Q: What surface of the target does this binder cover? The target is a bacterial polymerase nucleotidyl transferase domain-containing protein, and the design is a 94-residue minibinder.

Target: MLDQIISQEELGRFCRHWAIVEMAVFGSVLRDDFGPESDIDVLVTFSTEAEWGLLDHVQMESELAELLGRPVDLLTRRAVERSQNPLRRSEILTTAHTVFAQ

Starting design: MSLKEKLSKLYEVTETKDGPYQLVNLLKSKKYALLFAEVEDKIYVLWLAKIKNGEYLPAKIVNFEGTEDEAVEQLKKYIEENRNDIIEDQKESQ

A: It covers a target strand and the neighboring helices and loops, a surface mixing nonpolar side chains with acidic residues and arginines. All structures and outcomes here are computed, and none is confirmed by experiment. Each step is compared with the working design, the best so far.

Q: What does Leu57Ala do in the binder's fifth strand?

A: Computed binding goes down sharply. Leucine rests against target Asp73 and Leu75, while the alanine variant cannot be placed reliably. A lone methyl group probably covers too little of the target strand.

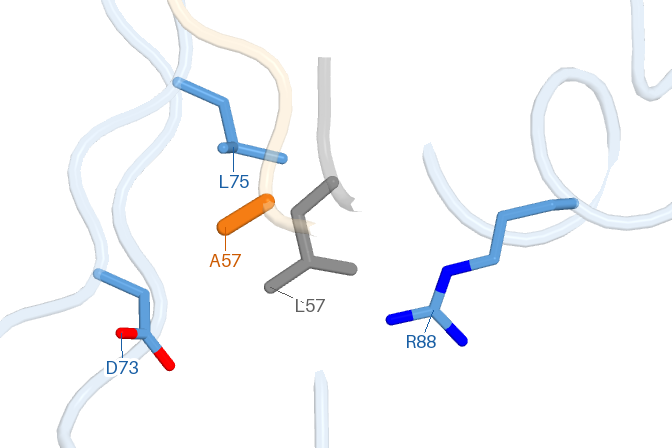
Leu57Ala overlaid on the earlier pose, with the old side chain gray, the new one orange, and target Asp73, Leu75 and Arg88 blue. Only one of the repeated predictions is pictured each time, with dashes for its possible hydrogen bonds; the description keeps to bonds found in a majority of the models.

Q: And Ile87Met, in the binder's second helix?

A: The modelled interaction gets weaker. Isoleucine touches target Leu54 and Val58, whereas methionine holds no lasting contact. Both are nonpolar, so the difference may lie in shape or flexibility.

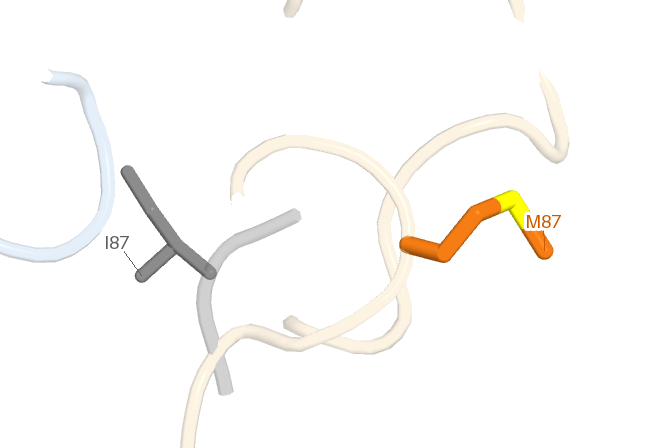
Ile87Met, with the old binder overlaid on the new pose.

Q: How does Ala37Ile fare in the third strand?

A: It comes out far behind in the prediction. Alanine only grazes target Gln84, and with isoleucine the complex has no dependable arrangement. Crowding by the branched side chain is one possible cause.

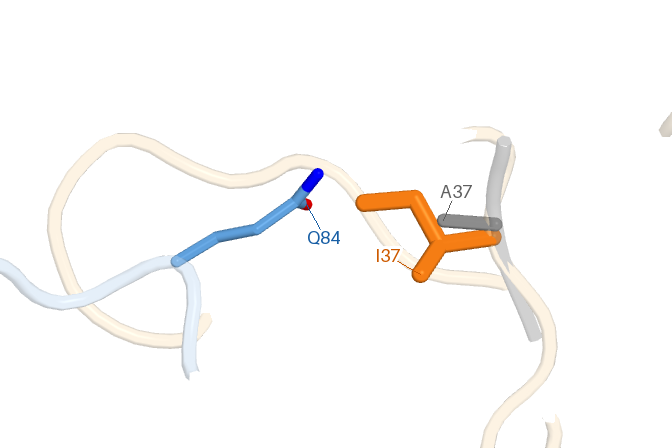
Ala37Ile on the earlier pose, beside target Gln84.

Q: What about Lys52Tyr in the fourth strand?

A: It is predicted to impair binding severely. Lysine forms salt bridges with target Asp39 and Asp73, which neutral tyrosine cannot do. The variant's placement is uncertain, but losing a positive charge beside two acids is a likely explanation.

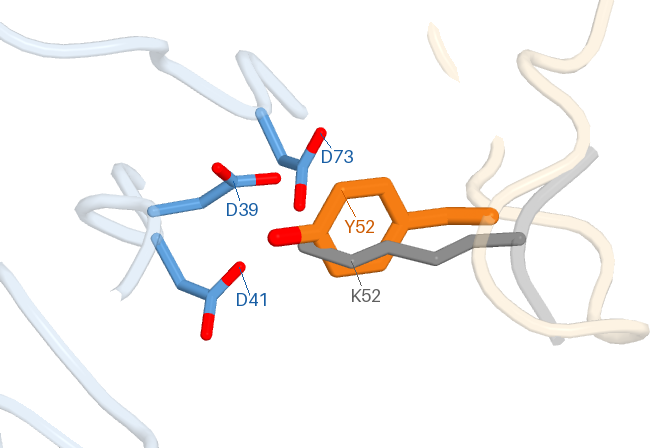
Lys52Tyr on the earlier pose, with target Asp39, Asp41 and Asp73.

Q: What follows from Asp85Glu in the second helix?

A: Computed binding stays about level. Aspartate just brushes target Leu55; the longer glutamate lies against it and hydrogen-bonds to the backbone of target Leu54 and Leu55. Binder Ile87 meanwhile loses target Val58, perhaps cancelling the gain. The substitution is not kept.

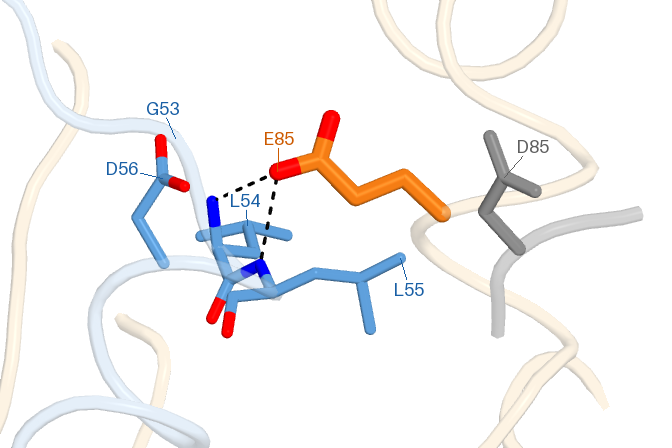
Asp85Glu with target Gly53, Leu54, Leu55 and Asp56.

Q: Suppose Gly19Glu in the second strand comes with Leu48Arg in the fourth?

A: The pair is expected to hurt greatly. Glycine lightly touches target Gln84, leucine sits against target Leu54, and the variant has no reliable pose. Arginine may suit that nonpolar neighbor poorly, or the strand may need glycine's flexibility; this step cannot separate the two.

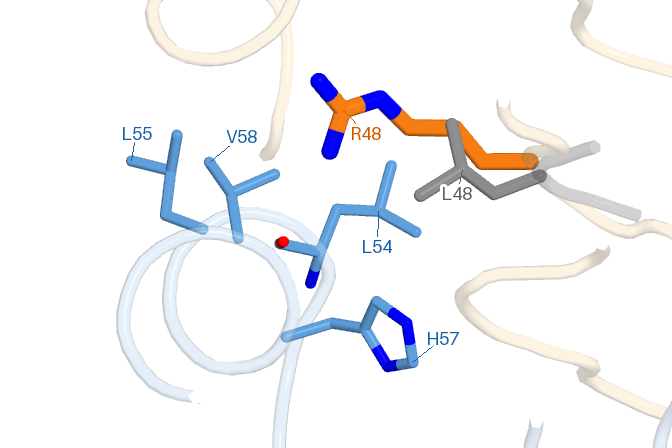
Leu48Arg on the earlier pose, with target Leu54, Leu55, His57 and Val58.

Q: What happens with Tyr78Glu in the second helix?

A: The modelled interaction gets much weaker. Tyrosine only skims target Leu54, which hardly explains why the glutamate variant cannot be placed with confidence. The ring might support the binder's own fold.

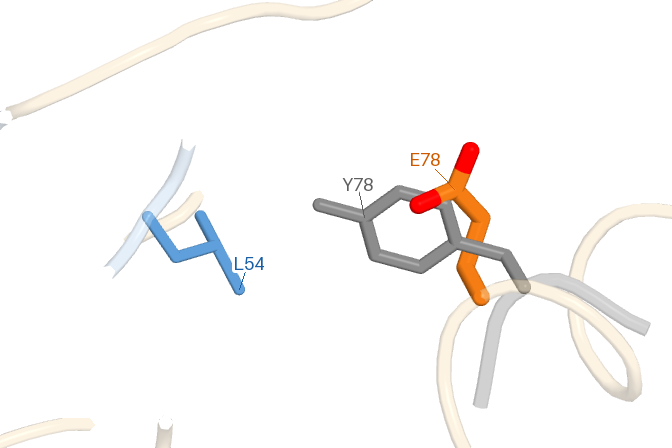
Tyr78Glu on the earlier pose, near target Leu54.

Q: And Tyr32Leu in the third strand?

A: Computed binding drops a long way. Tyrosine leans on target Val58 and hydrogen-bonds to target Glu61, while leucine leaves the pose unresolved. This spot seems to suit a side chain offering both a nonpolar face and a polar tip.

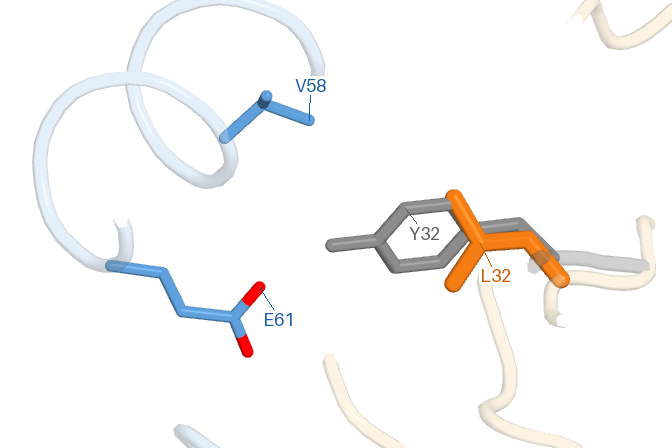
Tyr32Leu with target Val58 and Glu61.

Q: How do Asp18Pro, in a loop, and Ala59Ser, in the fifth strand, do together?

A: They fall far behind in the prediction. Aspartate touches target Asn85. Alanine meets target His57 and pairs its backbone with that of target Thr76, as neighboring strands do in a sheet. No trustworthy pose emerges for the variant. Proline could distort the loop, or serine's hydroxyl could disturb the pairing.

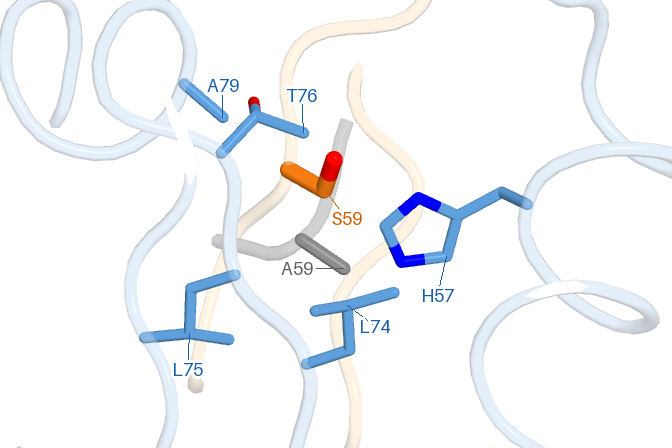
Ala59Ser on the earlier pose, with target His57, Leu75 and Thr76.

Q: What does Pro58Glu do in the fifth strand?

A: It is expected to hurt badly. Proline nestles against target Ala79, Val80 and Ser83, and the glutamate variant finds no convincing placement. A flexible, charged side chain probably fits this largely nonpolar patch poorly. The starting sequence remains the working design.

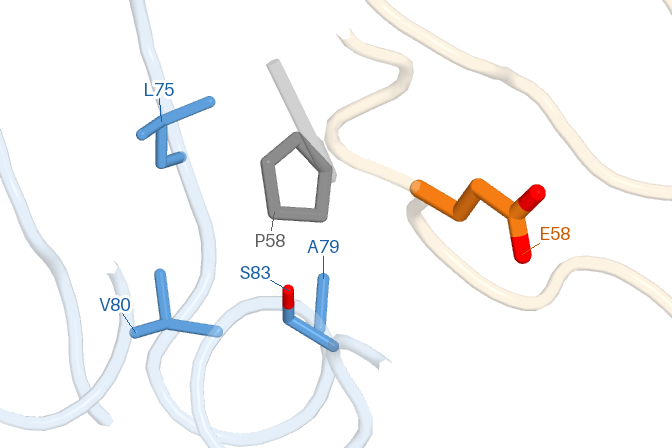
Pro58Glu with target Leu75, Ala79, Val80 and Ser83.

Q: What about Lys60Phe with Asn63Asp, along the same strand?

A: Computed binding goes up. Lysine hydrogen-bonds to the backbone of target Trp52 and lies along Gly53, Leu54 and His57. Phenylalanine gives up the bond but sets its ring against all of these residues. At binder position 63, asparagine has no stable partner, whereas aspartate forms salt bridges with target Arg78 and Arg82. Nonpolar packing, charge pairing or both could be responsible, and both substitutions enter the working design.

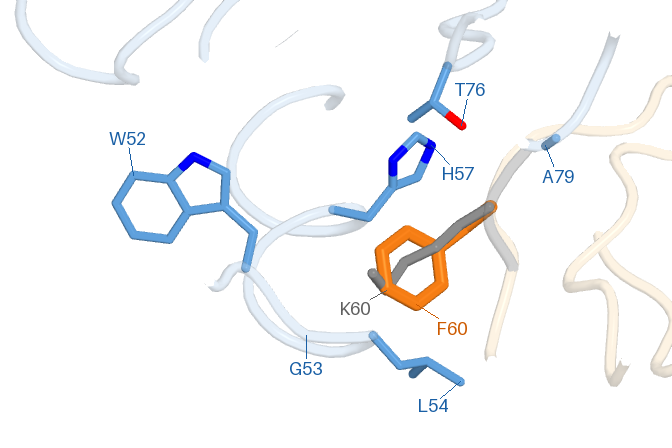
Lys60Phe with target Trp52, Gly53, Leu54 and His57.

Q: And Glu70Asp with Ile87Lys, both in the second helix?

A: Together they are predicted to impair binding. Neither position holds a lasting target contact before or after, since binder Ile87 no longer engages the target in this working design. The contacts leave the result unexplained, and the pair is dropped.

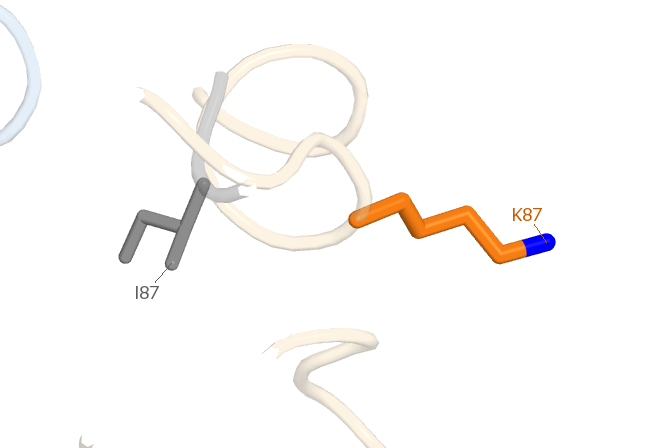
Ile87Lys, with the old binder overlaid on the new pose.

Q: How does Ala59Val fare in the fifth strand?

A: The modelled interaction becomes far weaker. Valine keeps the contact with target His57 and the backbone pairing with Thr76, and also reaches target Leu74 and Leu75. However, binder Pro58 loses target Val80 and Ser83. A branch so near the backbone may lever its neighbor away, so alanine stays.

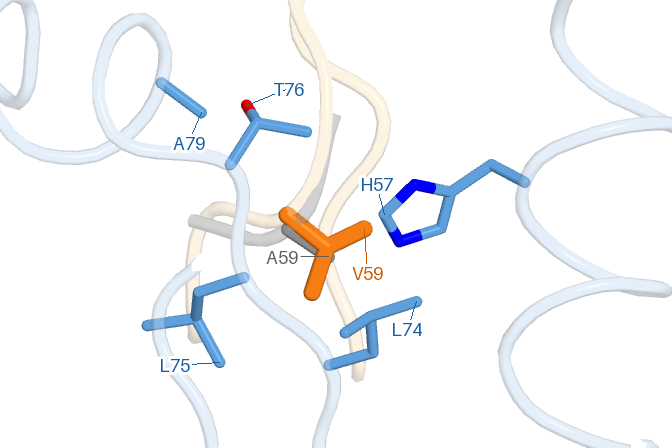
Ala59Val with target His57, Leu74, Leu75 and Thr76.

Q: What comes of Ile61Ser, further along that strand?

A: It comes out ahead in the prediction and is carried forward. Isoleucine touches target Arg78, Ala79 and Arg82, while serine keeps only Ala79. Binder Val45 now meets target Arg82, suggesting that a smaller, polar residue lets the surroundings settle better against this charged helix.

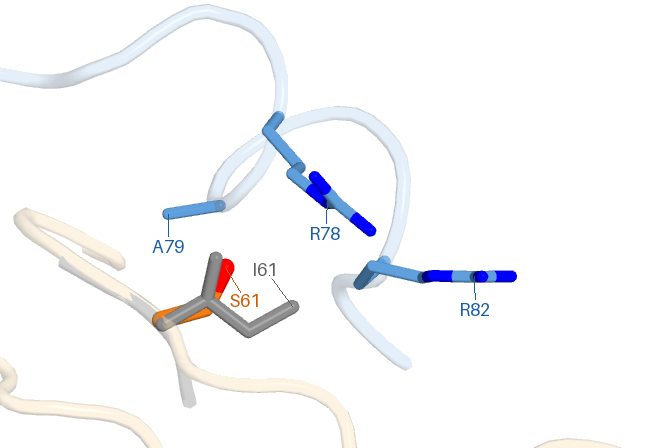
Ile61Ser with target Arg78, Ala79 and Arg82.

Q: And Asp89Ile in the second helix?

A: It is predicted to improve binding. Aspartate has no consistent contact, whereas isoleucine lies against target Leu54, Leu55 and Val58, plausibly shielding that nonpolar patch from water. Binder Ser61 also gains a hydrogen bond to the backbone of target Ala79, and binder Glu88 reaches target Leu55. Binder Glu40 loses its salt bridge to target Arg82, and binder Trp47 its contact with target Ser83. Isoleucine joins the working design.

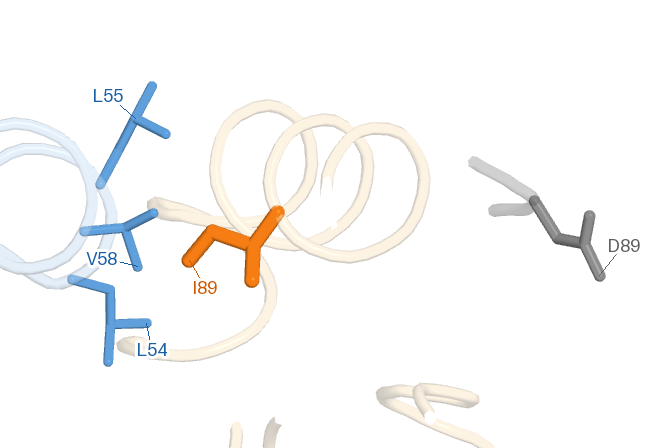
Asp89Ile with target Leu54, Leu55 and Val58, the old binder overlaid on the new pose.

Q: What does Tyr56Trp do in the fifth strand?

A: The prediction hardly moves. Tyrosine grazes target Arg88; tryptophan hydrogen-bonds to it through its own backbone, and binder Glu40 regains its salt bridge with target Arg82. The larger ring itself appears to add little, and tyrosine stays.

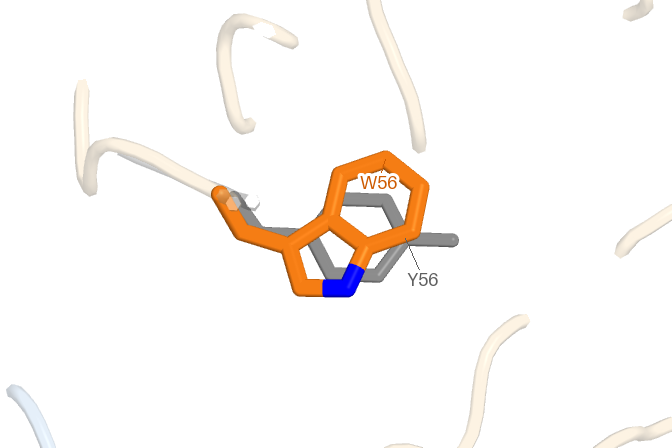
Close-up of Tyr56Trp on the binder.

Q: What about Ala59Tyr in that strand?

A: Computed binding goes down. Tyrosine retains alanine's contacts, reaches target Leu74 and Leu75, and hydrogen-bonds to target Glu61 and Asp73. Binder Pro58 gains target Leu75 too. But target Glu61 loses its hydrogen bond from binder Tyr32 and its salt bridge with binder Lys50, so the ring seems to displace more useful partners. Alanine is retained. Since the smaller valine costs more in its own step, size alone is unlikely to be the explanation.

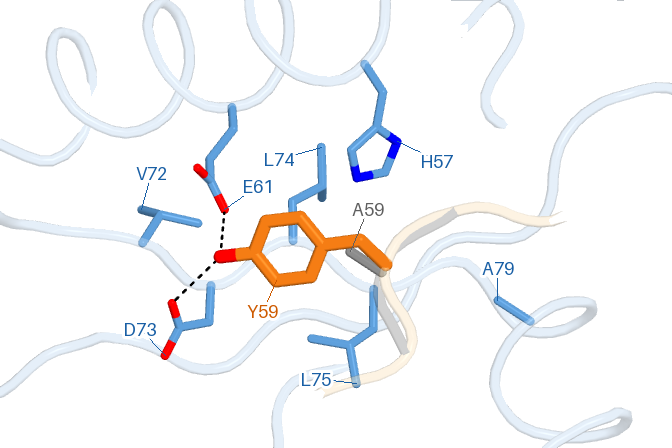
Ala59Tyr with target His57, Glu61, Asp73, Leu74 and Leu75.

Q: How does Glu38Leu in the third strand do with Leu57Tyr in the fifth?

A: The modelled interaction is about as strong as before, and neither is kept. Binder position 38 bonds to target Gln84 through its backbone with either side chain. At binder position 57, leucine now touches target Asp73 and Arg88, and tyrosine only Arg88. Binder Glu40 regains target Arg82, while binder Lys50, Lys52 and Ser61 give up some contact with target Glu61, Asp39 and Ala79, respectively. These shifts may offset one another.

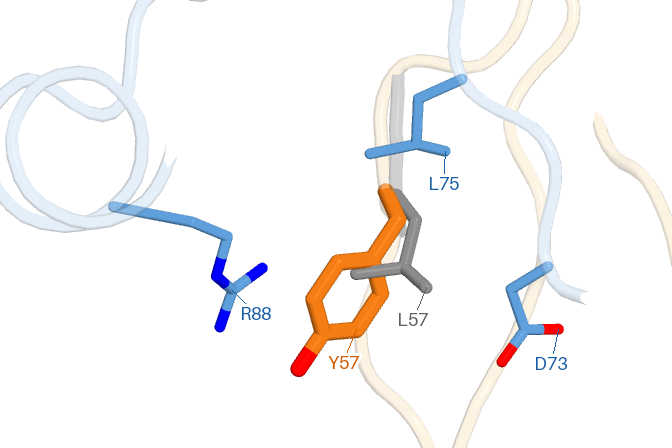
Leu57Tyr with target Asp73, Leu75 and Arg88.

Q: And Trp47Asp in the fourth strand with Asp85Trp in the second helix?

A: That combination is expected to hurt severely. Binder Trp47 lies against target Ala79 and Arg82 and hydrogen-bonds to the Ala79 backbone; aspartate keeps none of this. Binder position 85 touches target Leu55 either way. Among other shifts, binder Leu57 and Ala59 gain target Leu75, while binder Lys52 loses target Asp39. Removing the broad ring at 47 is the likelier cause, though neither substitution is isolated. Both are dropped.

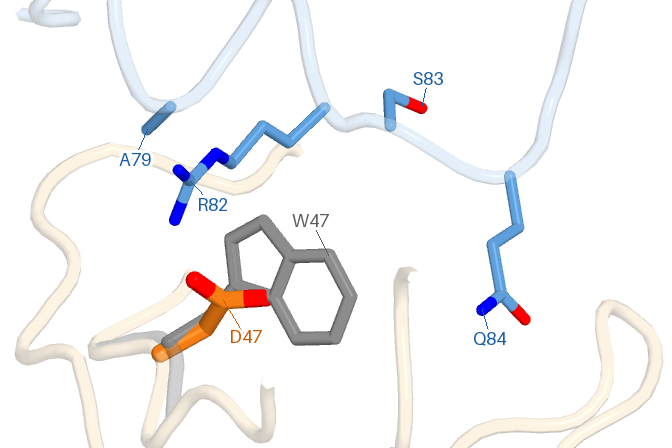
Trp47Asp with target Ala79, Arg82, Ser83 and Gln84.

Q: Which design ranks highest overall?

A: The one carrying Lys60Phe, Ile61Ser, Asn63Asp and Asp89Ile. It comes out far ahead of the start in the prediction, with a confidently modelled interface.

Final design: MSLKEKLSKLYEVTETKDGPYQLVNLLKSKKYALLFAEVEDKIYVLWLAKIKNGEYLPAFSVDFEGTEDEAVEQLKKYIEENRNDIIEIQKESQ

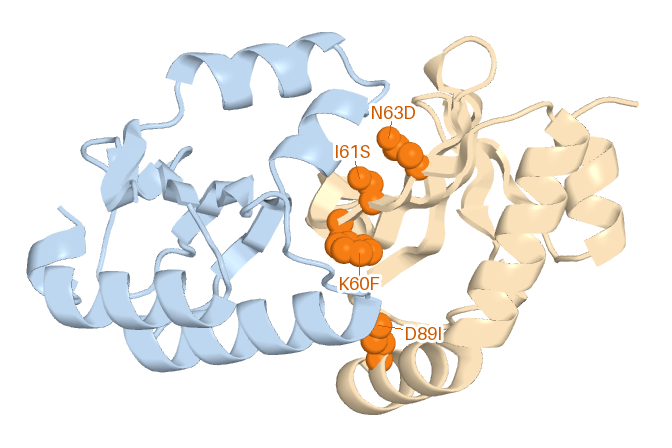
The final complex, with the target pale blue, the binder pale orange and side chains that differ from the start as orange spheres.

Q: What does this target want from a binder?

A: The predictions favor a binder strand paired with the backbone of target Thr76, carrying a sizeable side chain such as leucine at 57, proline at 58, alanine at 59 and a small serine at 61. They favor nonpolar cover around target Leu54, from binder Ile89 and probably Leu48 and Phe60. They also favor matched charges, with binder Lys50 and Lys52 facing the target's acids and Asp63 facing its arginines, although Phe60 and Asp63 are supported only as a pair. Binder Tyr32 and probably Trp47 are best left as rings that both pack and hydrogen-bond.

The predictions argue against glutamate at binder positions 58 and 78, isoleucine's bulk at 37, and substitutions at 59 that add contacts at the expense of those their neighbors already make.